# Tuning a nanobody against the death domain of rat NF-kappa-B p105

This site on the death domain of the rat NF-kappa-B p105 subunit poses a mixed chemical problem. Its helices expose hydrophobic side chains right beside polar and acidic ones, so a binder has to cover the greasy parts without leaving buried polar groups unpaired.

Target: QGDIKQLTEDTRLQLCKLLEIPDPDKNWATLAQKLGLGILNNAFRLSPAPSKTLMDNYEVSGGTIKELVEALRQMGYTEAIEVIQAAF

Starting nanobody: EVQLVESGGGLVQPGGSLTLSCAASGSTSSIFAMAWYRQAPGKKRELVAGITTDGSTDYMDSVKGRFTISRDNAKNSVYLQMNSLRAEDTAVYYCAAFDADANSLSYWGQGTLVTVSS

Co-folded model of the target and the binder:
Amino acid sequence: QGDIKQLTEDTRLQLCKLLEIPDPDKNWATLAQKLGLGILNNAFRLSPAPSKTLMDNYEVSGGTIKELVEALRQMGYTEAIEVIQAAF
Amino acid sequence: EVQLVESGGGLVQPGGSLTLSCAASGSTSSIFAMAWYRQAPGKKRELVAGITTDGSTDYMDSVKGRFTISRDNAKNSVYLQMNSLRAEDTAVYYCAAFDADANSLSYWGQGTLVTVSS
């Protein structure tokens, strides 16, 4: 709960790994769209670490854990939600 | 280094219109996109609209059809035309710029207040 800055680096790394699997619905580009950052996906795609770049920009834009979990729920990504919830 | 200066905020009645402007100055050649965010008291900052240098746009659902984002590349300026304003649009509006070299929303303005009240 609260600001995305409260996620540990280990939790963010685990989440990023889950977002880089080859799945059309459970990936960083879909998450970016759910978080309102989809307009930046072409820039994220060129990043050497697209999921990390997405998460860093979500943090800078004032993103919250509550909204992150809701976006993951809309994607049906239960494994990713469990990673976040286990950190609390 | 890039500086963003917003203008155009003010007091307006419900149903009214305002145009916000954001002028970018400095080393702007690496800016990929510019966006408007807003933050109402007690609420988180939220994306309102964004525009890329090639003209692609995106809007939050609650403002679609009422707000229009546009840019003037020659002036390094972005505008938000806000029509049919509602009380829930009351917020401080911030201009932000995404720097492609940094892969980050690196630059933010100081904000301009929009109050929608009768």
């Amino acid at each position: 709960q609260g600001d995305i800055k409260q996620l540990t680096e280990d939790t963010r790394l685990q989440l990023c790994k889950l977002l880089e699997i080859p799945d059309p619905d459970k990936n960083w580009a879909t998450l970016a769209q759910k978080l309102g950052l989809g307009i930046l996906n072409n820039a994220f795609r060129l990043s050497p670490a697209p999921s990390k770049t997405l998460m860093d920009n979500y943090e800078v834009s004032g993103g919250t854990i509550k909204e992150l979990v809701e976006a993951l729920r809309q994607m049906g990504y239960t494994e990713a939600i469990e990673v976040i919830q286990a950190a609390f | 280094e890039v500086q963003l200066v917003e203008s155009g905020g003010g007091l307006v009645q419900p149903g009214g219109s305002l145009t916000l402007s954001c002028a970018a100055s400095g080393s702007t050649s690496s800016i990929f996109a510019m966006a408007w965010y807003r933050q109402a008291p007690g609420k988180k900052r939220e994306l309102v609209a964004g525009i890329t240098t090639d003209g692609s746009t995106d809007y939050m659902d609650s403002v679609k059809g009422r707000f229009t984002i546009s840019r003037d590349n020659a002036k390094n300026s972005v505008y938000l035309q806000m029509n049919s304003l509602r009380a829930e649009d009351t917020a401080v509006y911030y201009c932000a710029a995404f720097d492609a070299d940094a892969n980050s929303l690196s630059y933010w303005g100081q904000g301009t207040l929009v109050t929608v009240s009768s």

The structures and binding effects here may be plausible, but all are computed rather than measured. Numbering runs sequentially along each chain and follows no antibody scheme. Substitutions are always in the binder, and the incumbent is the best design so far.

At the start, CDR3 residue F98 rests against target L40, A43, F44 and N57, while binder N103 and L105 make backbone hydrogen bonds to target N57. CDR1 residue F32 covers target L40 and A43, and CDR2 residues T52 and D58 meet target I39. The framework contributes Y37, L47, W108 and K44, which forms a salt bridge with target E67.

## Trial 1: D58->Y + L105->I

Predicted affinity for D58->Y + L105->I is sharply down. In the incumbent, D58 lies against target I39 and the L105 backbone bonds to target N57, but the variant cannot be placed reliably. A bulky ring at 58 or branching near the backbone at 105 could be responsible.

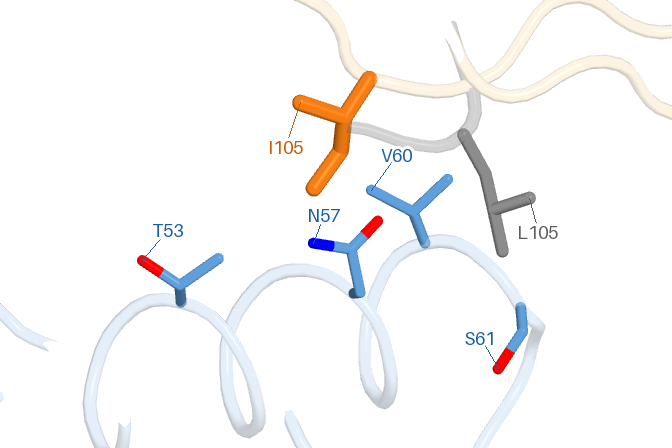
L105->I laid onto the earlier pose, with the old side chain gray, the new one orange, and target T53, N57, V60 and S61 blue. Only one of the repeated predictions is pictured each time, with dashes for its possible hydrogen bonds; some don't hold up in repeat predictions, and the text doesn't count them.

## Trial 2: G50->W + F98->L

Judged against the incumbent, G50->W + F98->L confers greatly diminished predicted binding. G50 in CDR2 only grazes target I39, whereas F98 covers the hydrophobic patch around target L40 and F44. No trustworthy pose emerges for the variant. Tryptophan may not fit where glycine sits, and leucine may cover too little of the patch.

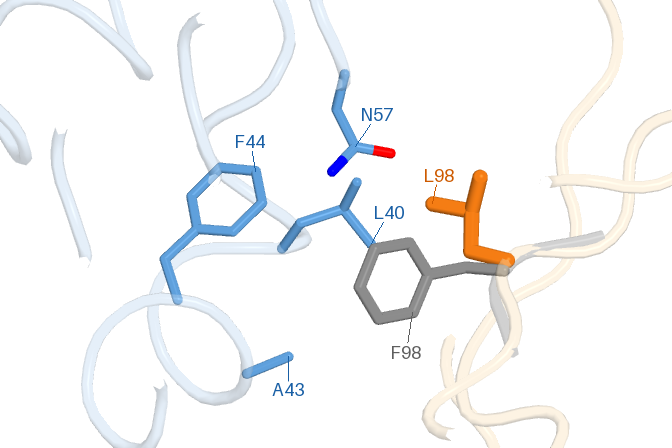
F98->L laid onto the earlier pose, with target L40, A43, F44 and N57.

## Trial 3: F98->M

After F98->M, the computed affinity is about the same. Methionine keeps target L40 and A43 but trades target F44 and N57 for T53. The nanobody also moves: its F32 slides from target L40 to L46 and S47, and framework packing against target S61 and E67 is lost. A flexible hydrophobic chain apparently supports an alternative fit, without advantage, so F98 stays.

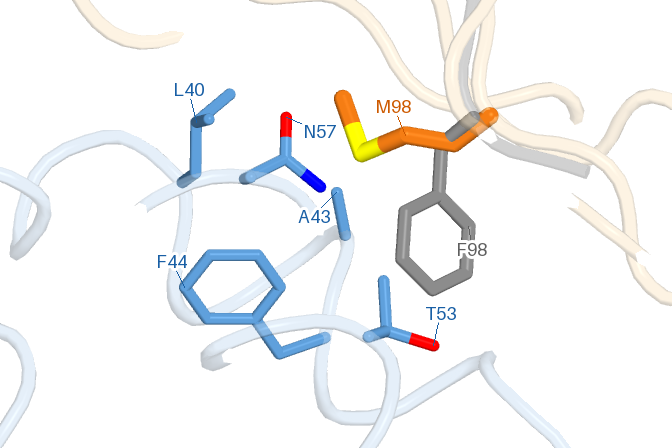
F98->M with target L40, A43, F44, T53 and N57, the old binder laid onto the new pose.

## Trial 4: F98->L + N103->T

Introduced into the binder, F98->L + N103->T compromises the predicted affinity. Of the phenylalanine's partners, L98 retains only target F44. T103 loses both the packing against target T53 and the backbone bond to target N57, and the pose shifts. Either loss could account for the decline.

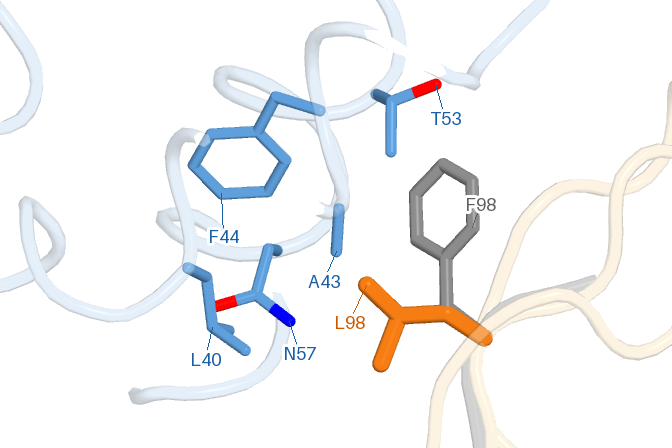
F98->L with target L40, A43, F44, T53 and N57, the old binder laid onto the new pose.

## Trial 5: N103->L

For N103->L, predicted affinity is up. The backbone bond to target N57 survives, while the side chain leaves target T53 for A43 and S47. Leucine probably suits the methyl group of target A43 and costs less to remove from water than an amide. This variant becomes the incumbent.

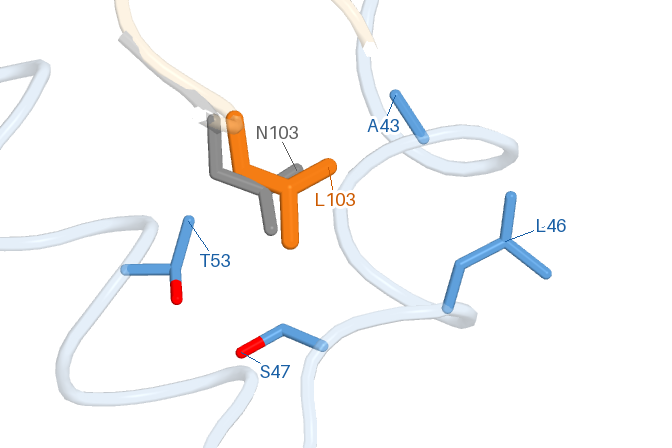
N103->L beside target A43, L46, S47 and T53.

## Trial 6: L103->F + S106->N

Compared with the incumbent, L103->F + S106->N confers no real change in modelled binding. F103 keeps the backbone bond and target S47, giving up target A43 for L46 and P48. Binder position 106 has no stable contact either way. There seems to be room for a ring at 103, but neither substitution is kept.

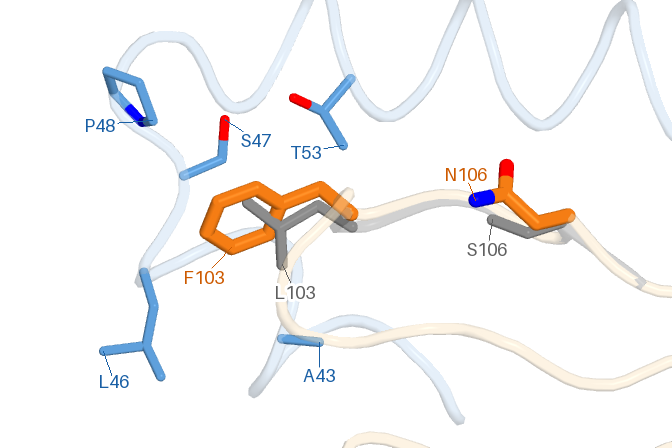
L103->F + S106->N with target A43, L46, S47, P48 and T53.

## Trial 7: A33->N

After A33->N, the expected affinity is much lower. A33 in CDR1 just brushes target L40, and with asparagine there the model finds no dependable pose. A larger, polar group probably fits poorly beside that leucine, so even a light contact can mark a sensitive position.

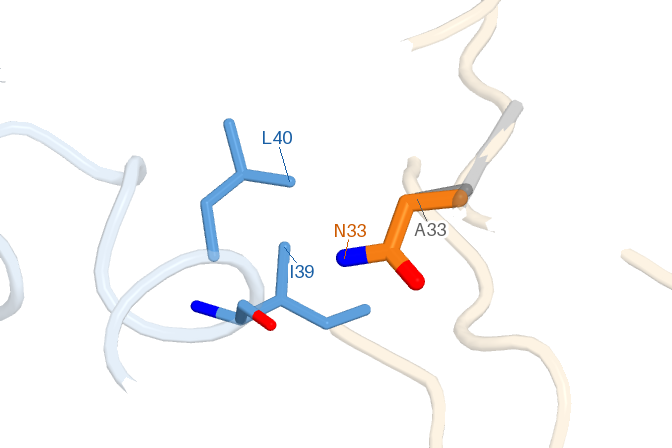
A33->N laid onto the earlier pose, near target I39 and L40.

## Trial 8: F32->Y + L103->D

Introducing F32->Y + L103->D roughly conserves the predicted affinity. Y32 covers target L40 and A43 as phenylalanine does. D103 keeps the backbone bond to target N57 but moves from target A43 and S47 to T53. A tie can hide opposing effects, so it does not show that each substitution is harmless. The incumbent stands.

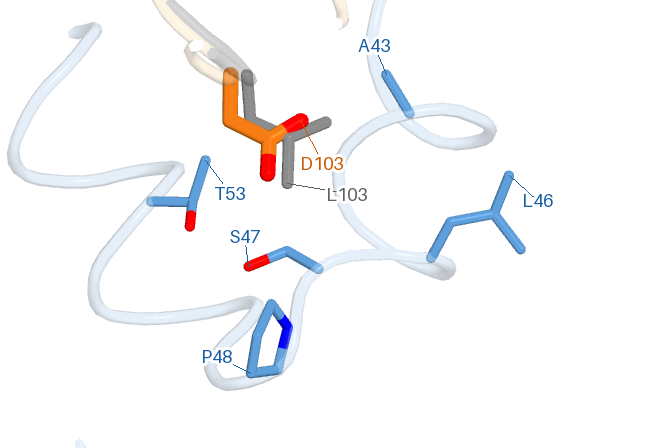
L103->D with target A43, L46, S47, P48 and T53.

## Trial 9: I51->V + L103->K

Computed affinity for I51->V + L103->K is far down. V51 loses a marginal contact with target I39, and K103 holds none of leucine's contacts, including the bond to target N57. The binder shifts, releasing framework contacts with target S61 and T64. Lysine looks the likelier cause, though it is not tested alone.

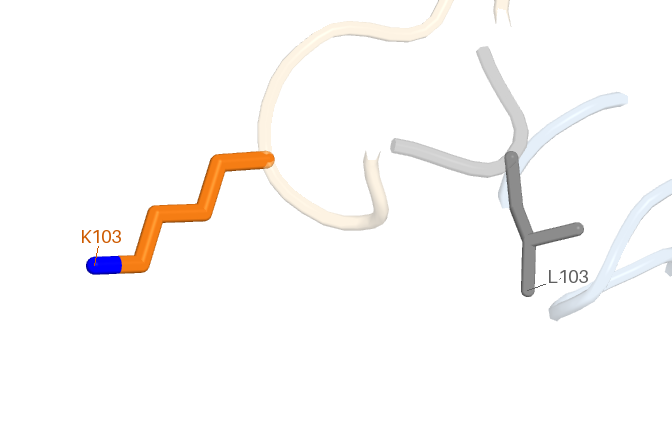
L103->K, the old binder laid onto the new pose, with no target residue near enough to draw.

## Trial 10: L103->P

Against the incumbent, L103->P confers much weaker predicted binding. Proline only skims target D56, the packing against target A43 and S47 disappears along with the bond to target N57, and the pose shifts. Proline has no backbone NH and restricts loop geometry, either of which could break that bond.

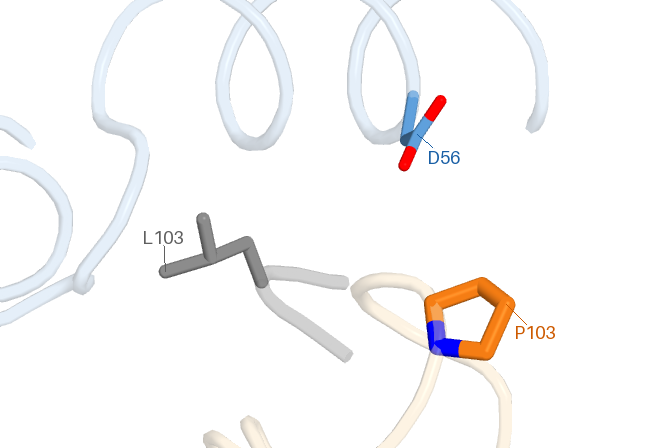
L103->P near target D56, the old binder laid onto the new pose.

## Trial 11: S104->A

After S104->A, the modelled affinity is essentially unchanged. Both residues make only glancing contact with target N57, which suggests that the hydroxyl contributes little at this CDR3 position. Serine stays.

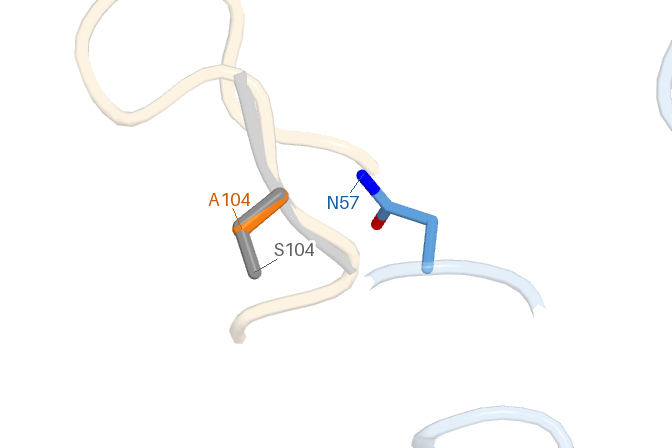
S104->A beside target N57.

## Trial 12: T57->M + S104->L

Placed in the binder, T57->M + S104->L improves the predicted affinity. Where serine scarcely reaches the target, L104 lies against target D56, N57 and V60, although binder W108 loses its own contact with that valine. Binder position 57 remains at the fringe of target I39. The new packing at 104 is the likelier explanation, but it is not isolated. Both substitutions carry forward.

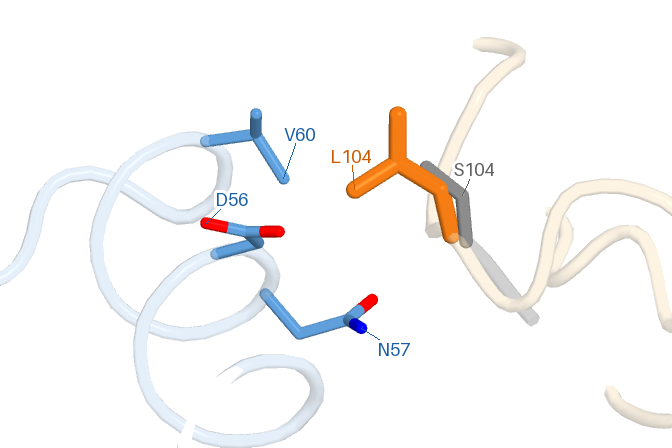
S104->L with target D56, N57 and V60.

## Trial 13: L103->G

For L103->G, predicted affinity is down. Glycine preserves the backbone bond to target N57 but has no side chain to offer target A43 and S47. Binder F98 also loses target F44, while binder L105 picks up target L40. Leucine seems to add something beyond the hydrogen bond, whether packing or a steadier loop.

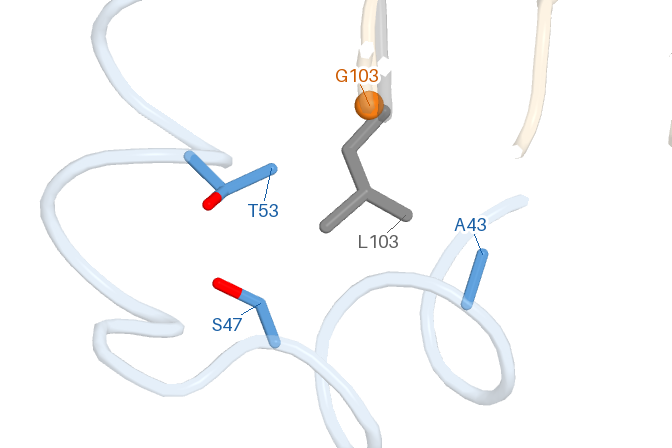
L103->G with target A43, S47 and T53.

## Trial 14: L103->D

Judged against the incumbent, L103->D confers greatly reduced computed binding. D103 exchanges leucine's contacts for a backbone bond to target K52, and the shifted binder loses framework contacts with target G36 and S61.

The same aspartate is tolerated in trial 8, where the binder has Y32 and lacks M57 and L104. Perhaps tyrosine compensates there, or L104 leaves the loop less able to accommodate a charge near acidic target D56. Either way, the effect depends on the surrounding sequence.

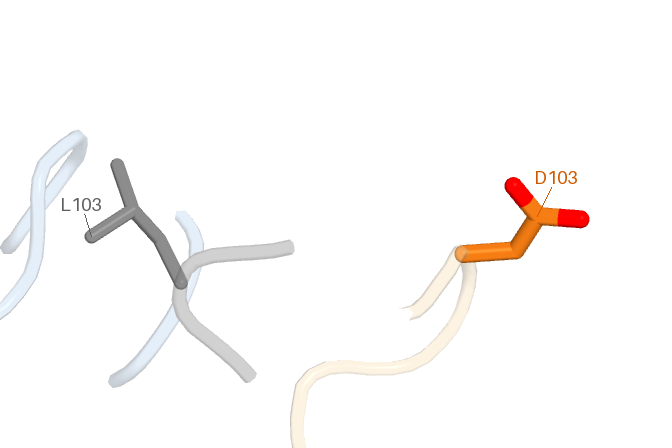
L103->D, the old binder laid onto the new pose, with no target residue within drawing range.

## Trial 15: F32->Y + A100->M

After F32->Y + A100->M, the predicted affinity is higher. Y32 retains target L40 and A43. In CDR3, A100 makes no lasting contact, whereas methionine reaches target A43 and L46. Covering more nonpolar surface plausibly explains the gain, though tyrosine may share in it. The pair enters the incumbent.

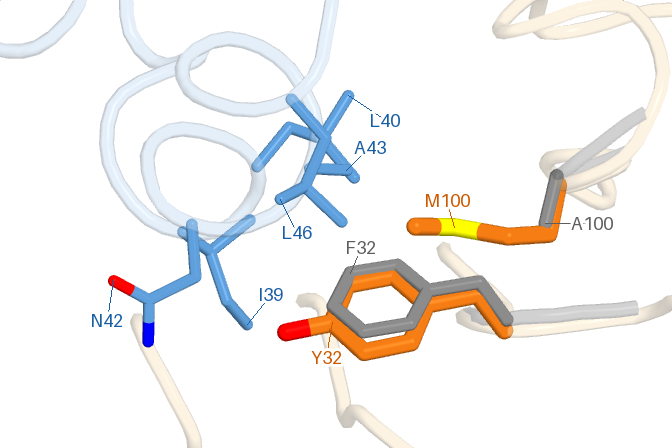
F32->Y + A100->M with target I39, L40, N42, A43 and L46.

## Trial 16: T52->R + L104->I

Introduced together, T52->R + L104->I severely compromises the modelled affinity. The contacts do not explain this: R52 still meets target I39 and adds a hydrogen bond to its backbone, while I104 keeps target D56, N57 and V60. Partly burying a charge or putting a beta-branched residue in the loop might carry a hidden cost.

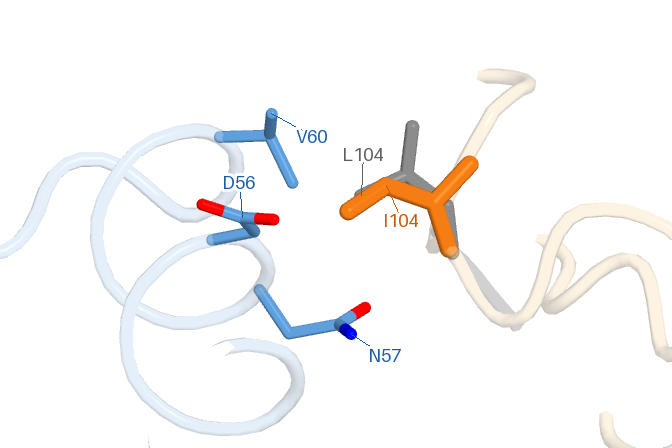
L104->I with target D56, N57 and V60.

## Trial 17: Y32->F + M100->I

Predicted affinity for Y32->F + M100->I is about flat. Position 32 still covers target L40 and A43, and I100 reaches target A43 and L46 as methionine does. Neither the hydroxyl nor the sulfur appears essential. The incumbent keeps Y32 and M100.

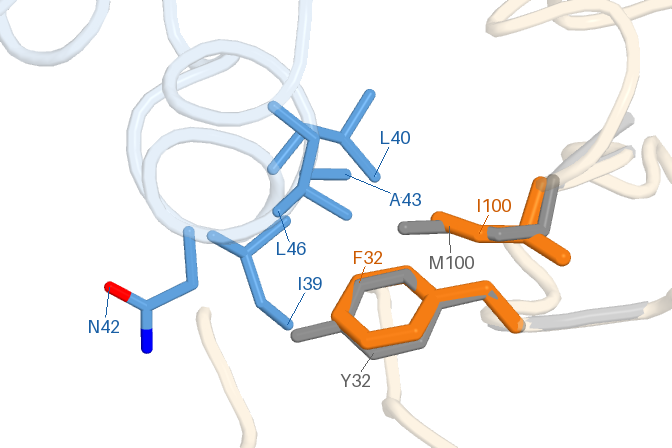
Y32->F + M100->I with target I39, L40, N42, A43 and L46.

## Trial 18: S56->I + L104->Y

Relative to the incumbent, S56->I + L104->Y confers little change in expected binding. Binder position 56 hardly reaches target I39 with either side chain. Y104 keeps target D56 and V60 but loses target N57, while binder L105 gains target V60. This surface seems to accept a ring without rewarding it, and neither substitution is kept.

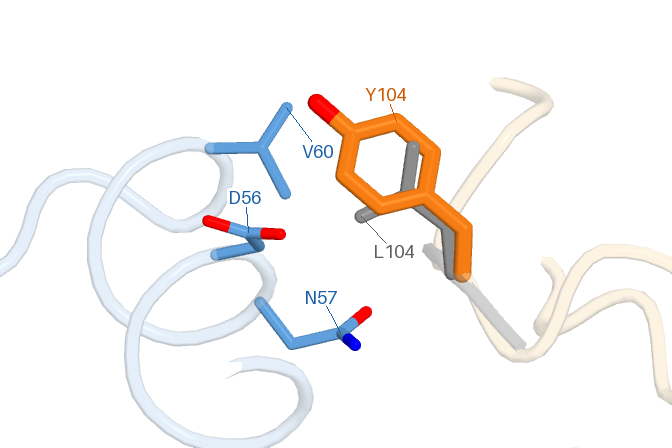
L104->Y with target D56, N57 and V60.

## Trial 19: L104->W + L105->I

After L104->W + L105->I, the predicted affinity is far lower. The incumbent's leucines supply packing around target V60 and a backbone bond to target N57, but the variant has no reliable pose. Trial 1 shares both L105->I and this result, which casts suspicion on isoleucine, although tryptophan may simply be too large.

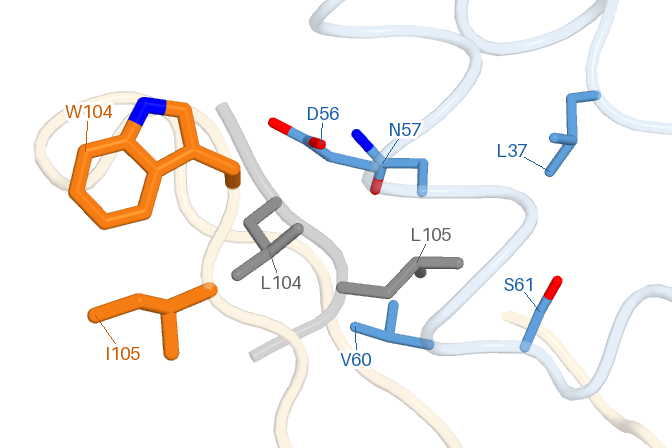
L104->W + L105->I laid onto the earlier pose, with target L37, D56, N57, V60 and S61.

## The final design and what the target wants

The best design overall comes from trial 15 and carries F32->Y + T57->M + A100->M + N103->L + S104->L. Its predicted binding is far better than that of the start, and its interface is modelled with confidence.

Final nanobody: EVQLVESGGGLVQPGGSLTLSCAASGSTSSIYAMAWYRQAPGKKRELVAGITTDGSMDYMDSVKGRFTISRDNAKNSVYLQMNSLRAEDTAVYYCAAFDMDALLLSYWGQGTLVTVSS

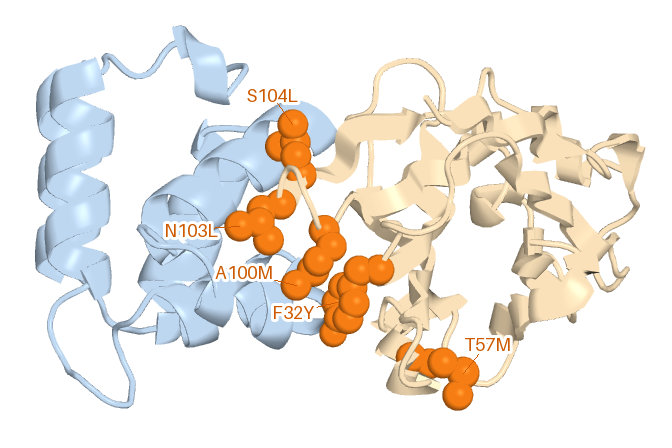
The final complex, with the target pale blue, the binder pale orange and the side chains that differ from the start as orange spheres.

The predictions favor hydrophobic coverage of target L40, A43, F44 and L46. In the binder, that means phenylalanine or tyrosine at 32, phenylalanine at 98 (methionine ties, in a shifted pose), and methionine or isoleucine at 100. They also favor backbone hydrogen bonds from binder 103 and 105 to target N57, with leucine at 103, 104 and 105. Variants carrying F103 or Y104 do about as well. Around this core, CDR2 rests on target I39, and the framework holds target G36, S61 and T64 and the salt bridge to target E67.

The predictions argue against asparagine at binder 33 and against proline or glycine at 103, where a charge is also risky. W50, R52, Y58, L98, I104, W104 and I105 deserve caution too, although each appears only in paired substitutions and cannot be blamed alone.